# Substitutions in a nanobody against an MmcQ-like protein

An isoleucine at the end of a helix stands out on the target, an MmcQ-like protein from Bacillales. In the starting complex, the nanobody surrounds its side chain and hydrogen-bonds to its backbone. All structures and binding effects described here are computed, and none has been measured.

Target sequence: MVTTDDVRDLALSLSETEEHEHLGKLSFRVRNKIFAVIQPDGVSVAMKTTHDNREAYTSIAPEVFRVPDSFAKLSFMMVRIDRINQKEFGDLLIQAWKLVSPKKLVKAYSESCNR

Starting nanobody: QGQLVESGGGLVQPGGSLRLSCADAGDDFDYIYAAWYRQAPGKERELVARIDDEGDTVYADFVKGRFTISRDNAKSTLYLQMNSLKPEDTAMYYCARLVRDPGSLAPRLYWGQGTRVTVSA

Numbering is sequential along each chain and follows no antibody scheme. The isoleucine is target Ile60, on a helix that also presents Asn53, Ala56 and Tyr57. The next loop carries Ala61, Glu63 and Phe65, while Asn85, Lys87, Glu88 and Asp91 form a polar flank. Each step modifies the working design, meaning the best one so far.

## 1. D53I

Binder Asp53, in CDR2, hydrogen-bonds to target Asn85 and forms a salt bridge with target Lys87. The predicted effect of D53I is reduced target engagement, so the starting design stays.

Ile53 finds no lasting contact. A hydrocarbon side chain can replace neither interaction, and the likely cost is leaving this polar patch without a polar partner.

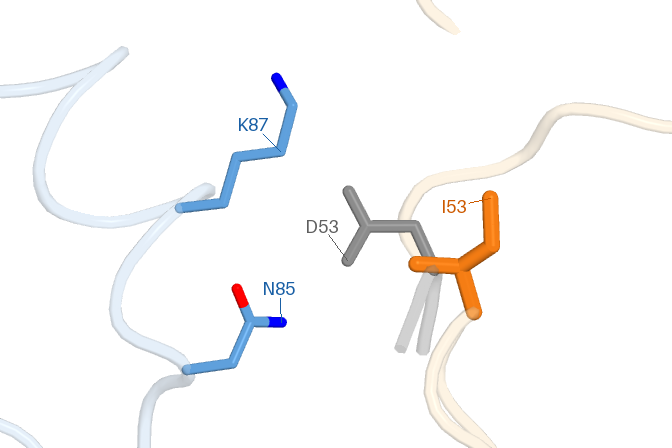
D53I beside target Asn85 and Lys87, with the old side chain in gray, the new one in orange and target residues in blue. These views use one predicted model apiece and draw its polar contacts as dashes; the description keeps to bonds found in a majority of the models.

## 2. D56E

Binder Asp56, also in CDR2, has no persistent contact with the target, and D56E lengthens it by one methylene. In the model the substitution seems binding-neutral, and it is not kept.

Glu56 does not engage the target either. The charge is unchanged, and the extra reach apparently brings no partner within range.

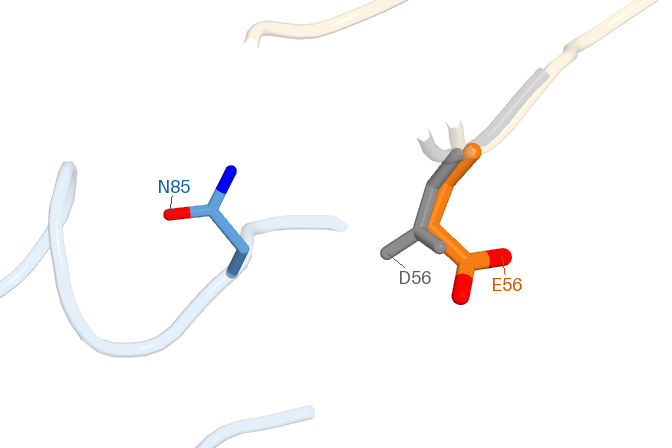
D56E, shown with target Asn85.

## 3. D53L

D53L returns to the binder aspartate that pairs with target Asn85 and Lys87. For predicted binding it is detrimental, and Asp53 stays.

Leucine, like isoleucine, settles against nothing on the target. Two differently branched side chains give the same result, which suggests that lost polarity matters more than shape.

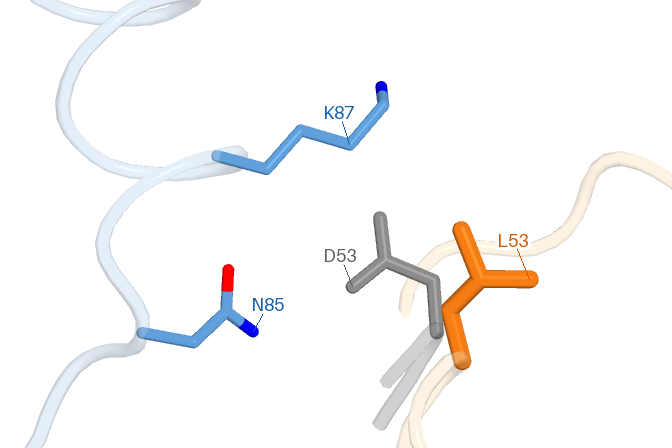
D53L, shown with target Asn85 and Lys87.

## 4. L98M

Binder Leu98, in CDR3, rests on target Ala56, Tyr57 and Ile60. With L98M in place, computed binding stays about level, and leucine is retained.

Met98 covers the same residues. Elsewhere, binder Arg100 comes against target Asp91, while binder Ile32 loses target Tyr57. This hydrophobic face seems to accept either medium-sized nonpolar side chain.

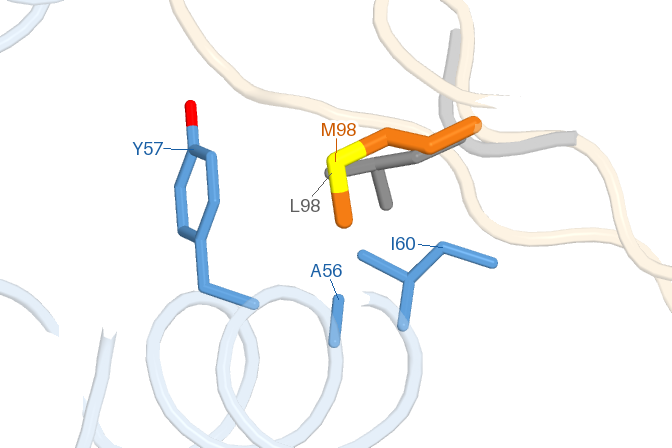
L98M against target Ala56, Tyr57 and Ile60.

## 5. P107V

Binder Pro107, in CDR3, lies against target Asn53 and Tyr57, and P107V changes it to valine. What follows is a large enhancement of predicted binding, and this becomes the working design.

Val107 preserves that packing and adds a hydrogen bond from its backbone to target Asn53. Proline has no amide hydrogen to donate, so valine probably helps by supplying one while keeping a compact hydrophobic side chain. Release from the ring's constraint may also let the loop settle better.

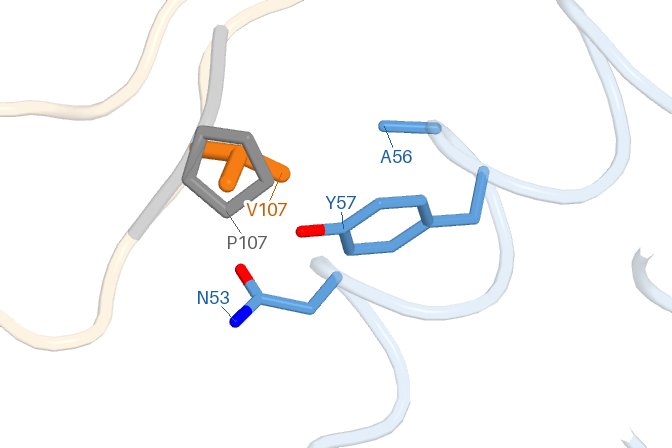
P107V, shown with target Asn53, Ala56 and Tyr57.

## 6. S104T

Binder Ser104 sits in CDR3 without a regular partner on the target. Upon S104T, the complex is predicted to form about as readily, and serine stays.

Thr104 is equally detached, so its added methyl group presumably has nothing to bury against.

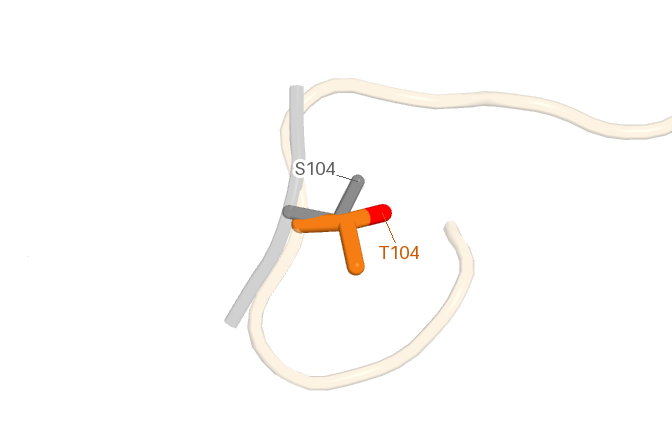
S104T, with no target residue near enough to be drawn.

## 7. V58T

Binder Val58, in CDR2, only grazes target Glu63, and V58T exchanges one of its methyl groups for a hydroxyl. The computed effect is weaker engagement than in the working design, and the substitution is dropped.

Thr58 still only grazes Glu63, and the differences appear around target Glu88. Binder Tyr33 loses its hydrogen bond and packing there, binder Asp53 brings a like charge close, and binder Arg100 gains a salt bridge. That exchange may be unfavorable overall, but the local contacts do not explain how it arises.

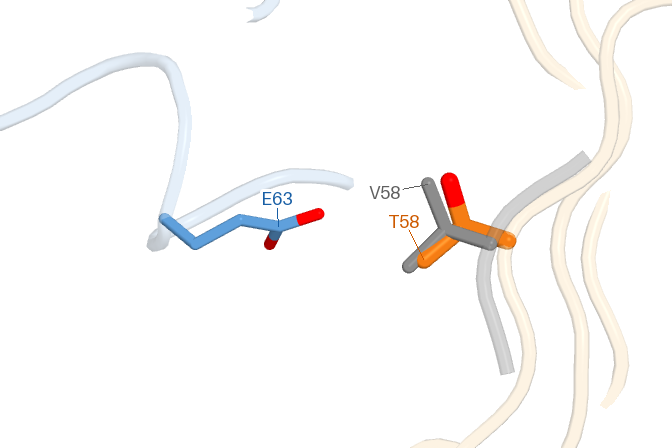
V58T near target Glu63.

## 8. V58T and A106K

V58T now comes with A106K, at a CDR3 alanine that brushes target Asn53. Together they seem to leave modelled binding about where it was, and neither is carried forward.

Thr58 remains marginal to target Glu63, as does Lys106 to target Asn53. Since V58T alone is unfavorable, the lysine may compensate, perhaps through attraction to nearby target Asp52, although no salt bridge appears.

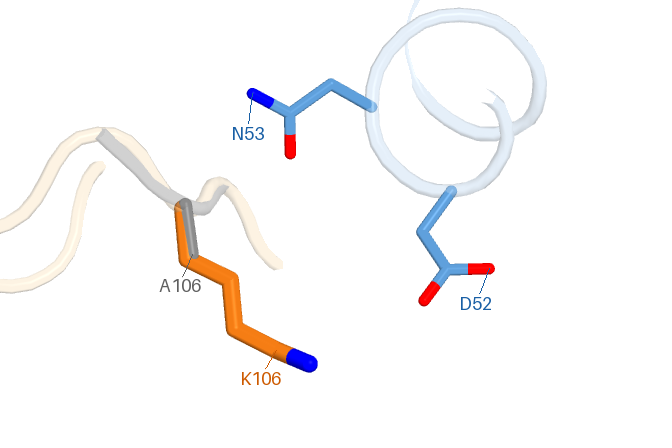
A106K, shown with target Asp52 and Asn53.

## 9. R100N

In the working design, binder Arg100 of CDR3 forms a salt bridge with target Asp91. R100N is predicted to be detrimental to binding, so arginine stays.

Asn100 makes only a glancing contact with target Gln95. It is shorter and uncharged, and the lost salt bridge is a plausible cost, at least with the rest of the interface as it now stands.

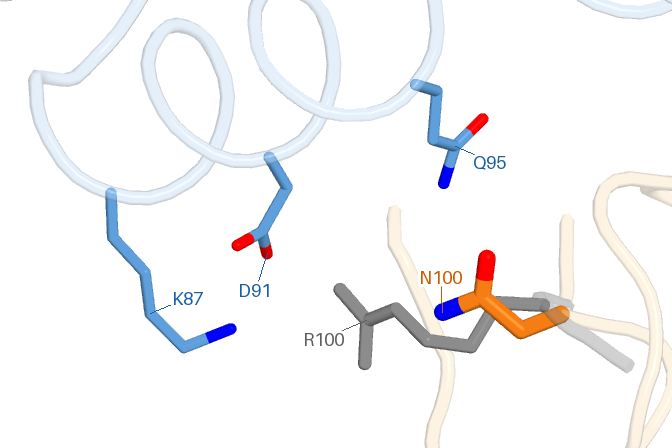
R100N, shown with target Lys87, Asp91 and Gln95.

## 10. Y31L and D53S

Y31L replaces a CDR1 tyrosine that has no stable target contact, and D53S replaces the aspartate paired with target Asn85 and Lys87. With both in place, predicted binding rises, and they join P107V in the working design.

Ser53 hydrogen-bonds to target Glu88, which Leu31 just reaches, while binder Tyr33 gives up its hydrogen bond and packing with that glutamate. Serine is polar, unlike isoleucine or leucine, and can approach a carboxylate without aspartate's repulsion. That could explain the gain, but neither substitution is tested alone, so the credit belongs to the pair.

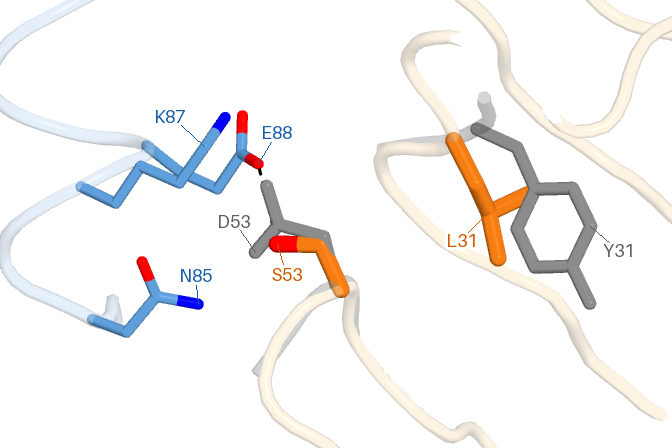
D53S and Y31L, shown with target Asn85, Lys87 and Glu88.

## 11. Y33V and A106Y

Binder Tyr33, in CDR1, presses against target Ile60 and Phe65, while binder Ala106 skims target Asn53. The binder is changed by Y33V and A106Y. A large impairment of computed binding follows, and both are discarded.

Val33 hardly reaches target Ile60 and Glu88, and Tyr106 leans on target Thr50. Binder Ile32 also loses target Tyr57, and binder Leu105 loses target Leu99. Removing the aromatic cover from Ile60 is a likely cause, though the bulky Tyr106 could also be displacing CDR3.

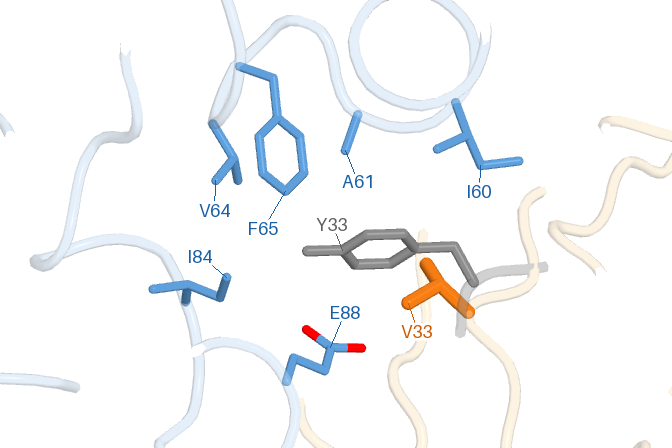
Y33V among target Ile60, Ala61, Val64, Phe65, Ile84 and Glu88.

## 12. I32V and R50H

Binder Ile32, in CDR1, contacts target Tyr57 and Glu88. Binder Arg50, in CDR2, hydrogen-bonds to the backbone of target Ile60, lies on Ala61 and forms a salt bridge with Glu63. Upon I32V and R50H, the complex is expected to form far less readily, and the working design stands.

Val32 retains only target Glu88, and His50 only target Ala61. Histidine, shorter and mostly neutral, probably cannot span the arginine's polar partners, and valine offers less packing surface. Their shares of the loss cannot be separated.

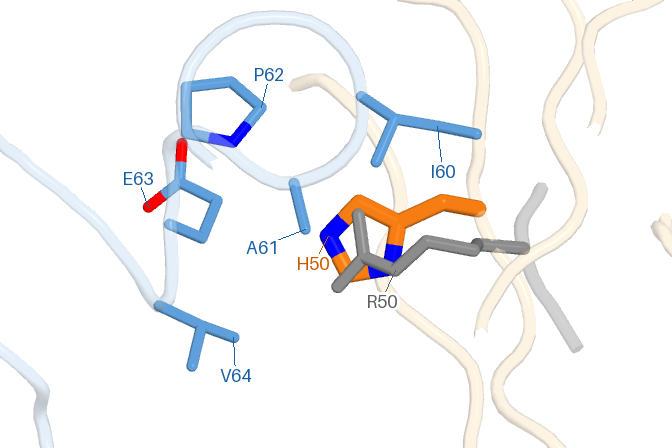
R50H, shown with target Ile60, Ala61, Pro62, Glu63 and Val64.

## 13. R50N

R50N alone replaces the same arginine, the partner of target Ile60, Ala61 and Glu63. Its modelled effect is reduced engagement, and Arg50 is retained.

Asn50 hydrogen-bonds to both the Ile60 backbone and Glu63. Binder Leu47 gains packing with target Pro62, and binder Val58 with target Glu63. These evidently fall short, which suggests that arginine's charge and its reach across Ala61 contribute beyond hydrogen bonding.

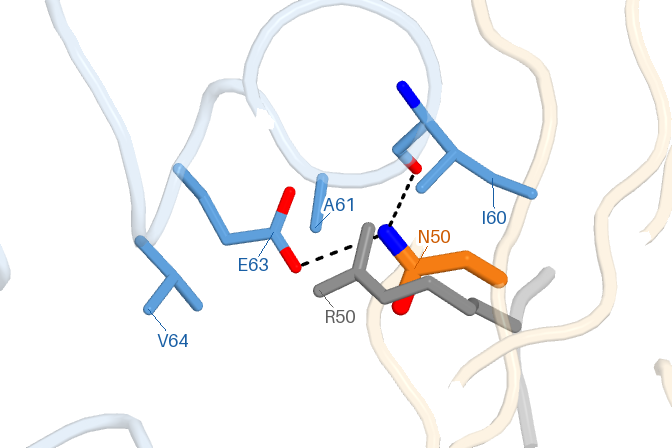
R50N, shown with target Ile60, Ala61, Glu63 and Val64.

## 14. L105Y

Binder Leu105, in CDR3, now sits against target Gln95 and Leu99, with its backbone hydrogen-bonded to target Asn53. L105Y looks neutral for predicted binding and is not adopted.

Tyr105 keeps the backbone bond and the Gln95 contact, and trades target Leu99 for Lys98. One packing arrangement appears about as useful as the other.

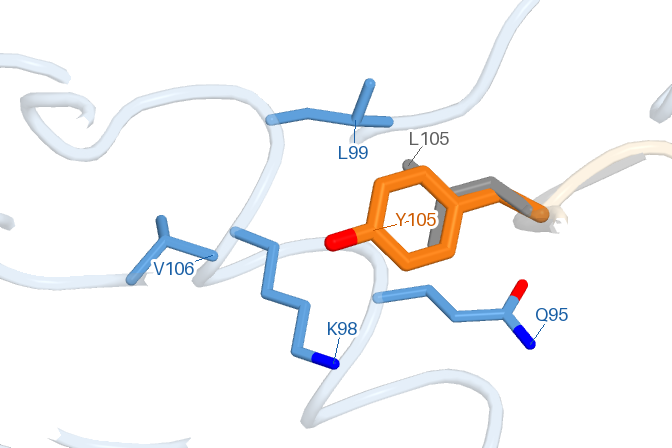
L105Y, shown with target Gln95, Lys98, Leu99 and Val106.

## 15. L105G and A106S

L105G removes the side chain that meets target Gln95 and Leu99, and A106S adds a hydroxyl to the alanine bordering target Asn53. For computed binding the pair is roughly neutral, and neither is kept.

Gly105 loses the backbone bond and only brushes target Asn53 and Gln95, while Ser106 stays at the fringe of Asn53. The contacts do not explain why this costs so little, but this stretch of loop may contribute less than its appearance suggests.

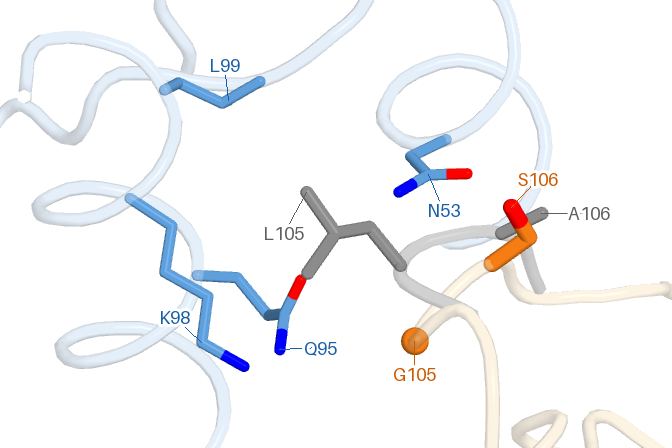
L105G and A106S, shown with target Asn53, Gln95, Lys98 and Leu99.

## 16. R100S

Binder Arg100 now hydrogen-bonds to target Tyr57 and forms salt bridges with target Glu88 and Asp91. With R100S in place, predicted binding stays about level, and the working design is unchanged.

Ser100 holds no lasting target contact, so the contacts do not account for this tolerance. The contrast with R100N could reflect either the replacement residue or the intervening Y31L and D53S. Either way, these salt bridges do not appear indispensable.

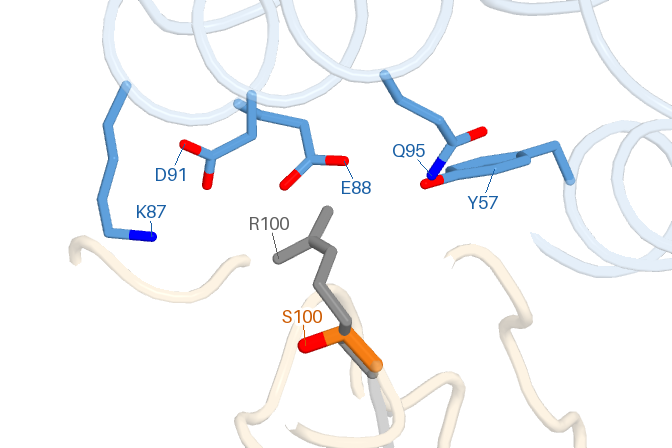
R100S, shown with target Tyr57, Lys87, Glu88, Asp91 and Gln95.

## The final design

The best design overall carries Y31L, D53S and P107V. It is predicted to bind far better than the starting nanobody, and its interface is modelled with confidence.

Final sequence: QGQLVESGGGLVQPGGSLRLSCADAGDDFDLIYAAWYRQAPGKERELVARIDSEGDTVYADFVKGRFTISRDNAKSTLYLQMNSLKPEDTAMYYCARLVRDPGSLAVRLYWGQGTRVTVSA

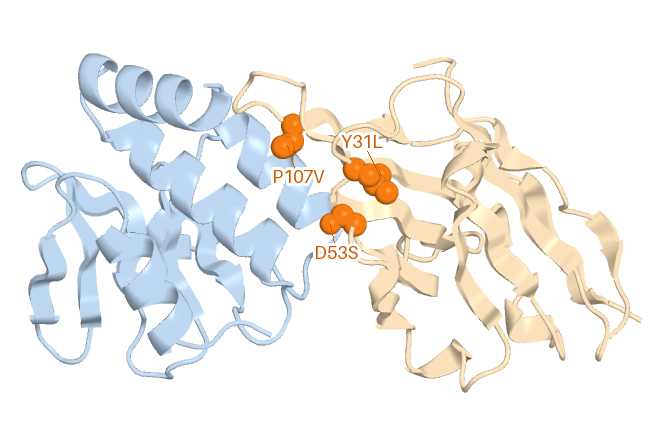
The whole final complex, with the target in pale blue, the binder in pale orange and the side chains that differ from the start as orange spheres.

## What this target wants from a binder

The predictions favor hydrophobic cover over target Ala56, Tyr57 and Ile60, supplied by binder Ile32, Tyr33, Ala35, Ala96, Leu98, Val107 and Leu109. Methionine serves about as well at position 98. Binder Tyr37, never varied, adds hydrogen bonds to the backbone of target Ser59 and Ile60. Shrinking binder position 32 or 33 looks risky, although each large loss involves a second substitution.

Around that core, the models favor arginine at binder position 50, joining the target's Ile60 backbone to Glu63. At position 107 they favor a compact nonpolar residue whose backbone can bond to target Asn53, with valine in place of proline giving the clearest single gain. At binder position 53 they prefer a small polar side chain, and serine together with Leu31 is the best combination tried.

Binder positions 56 and 104 to 106 tolerate several changes without predicted benefit, while position 100 gives mixed results, with neither replacement improving on arginine. The predictions argue against aliphatic side chains at 53, shorter neutral residues at 50, threonine on its own at 58 and proline at 107.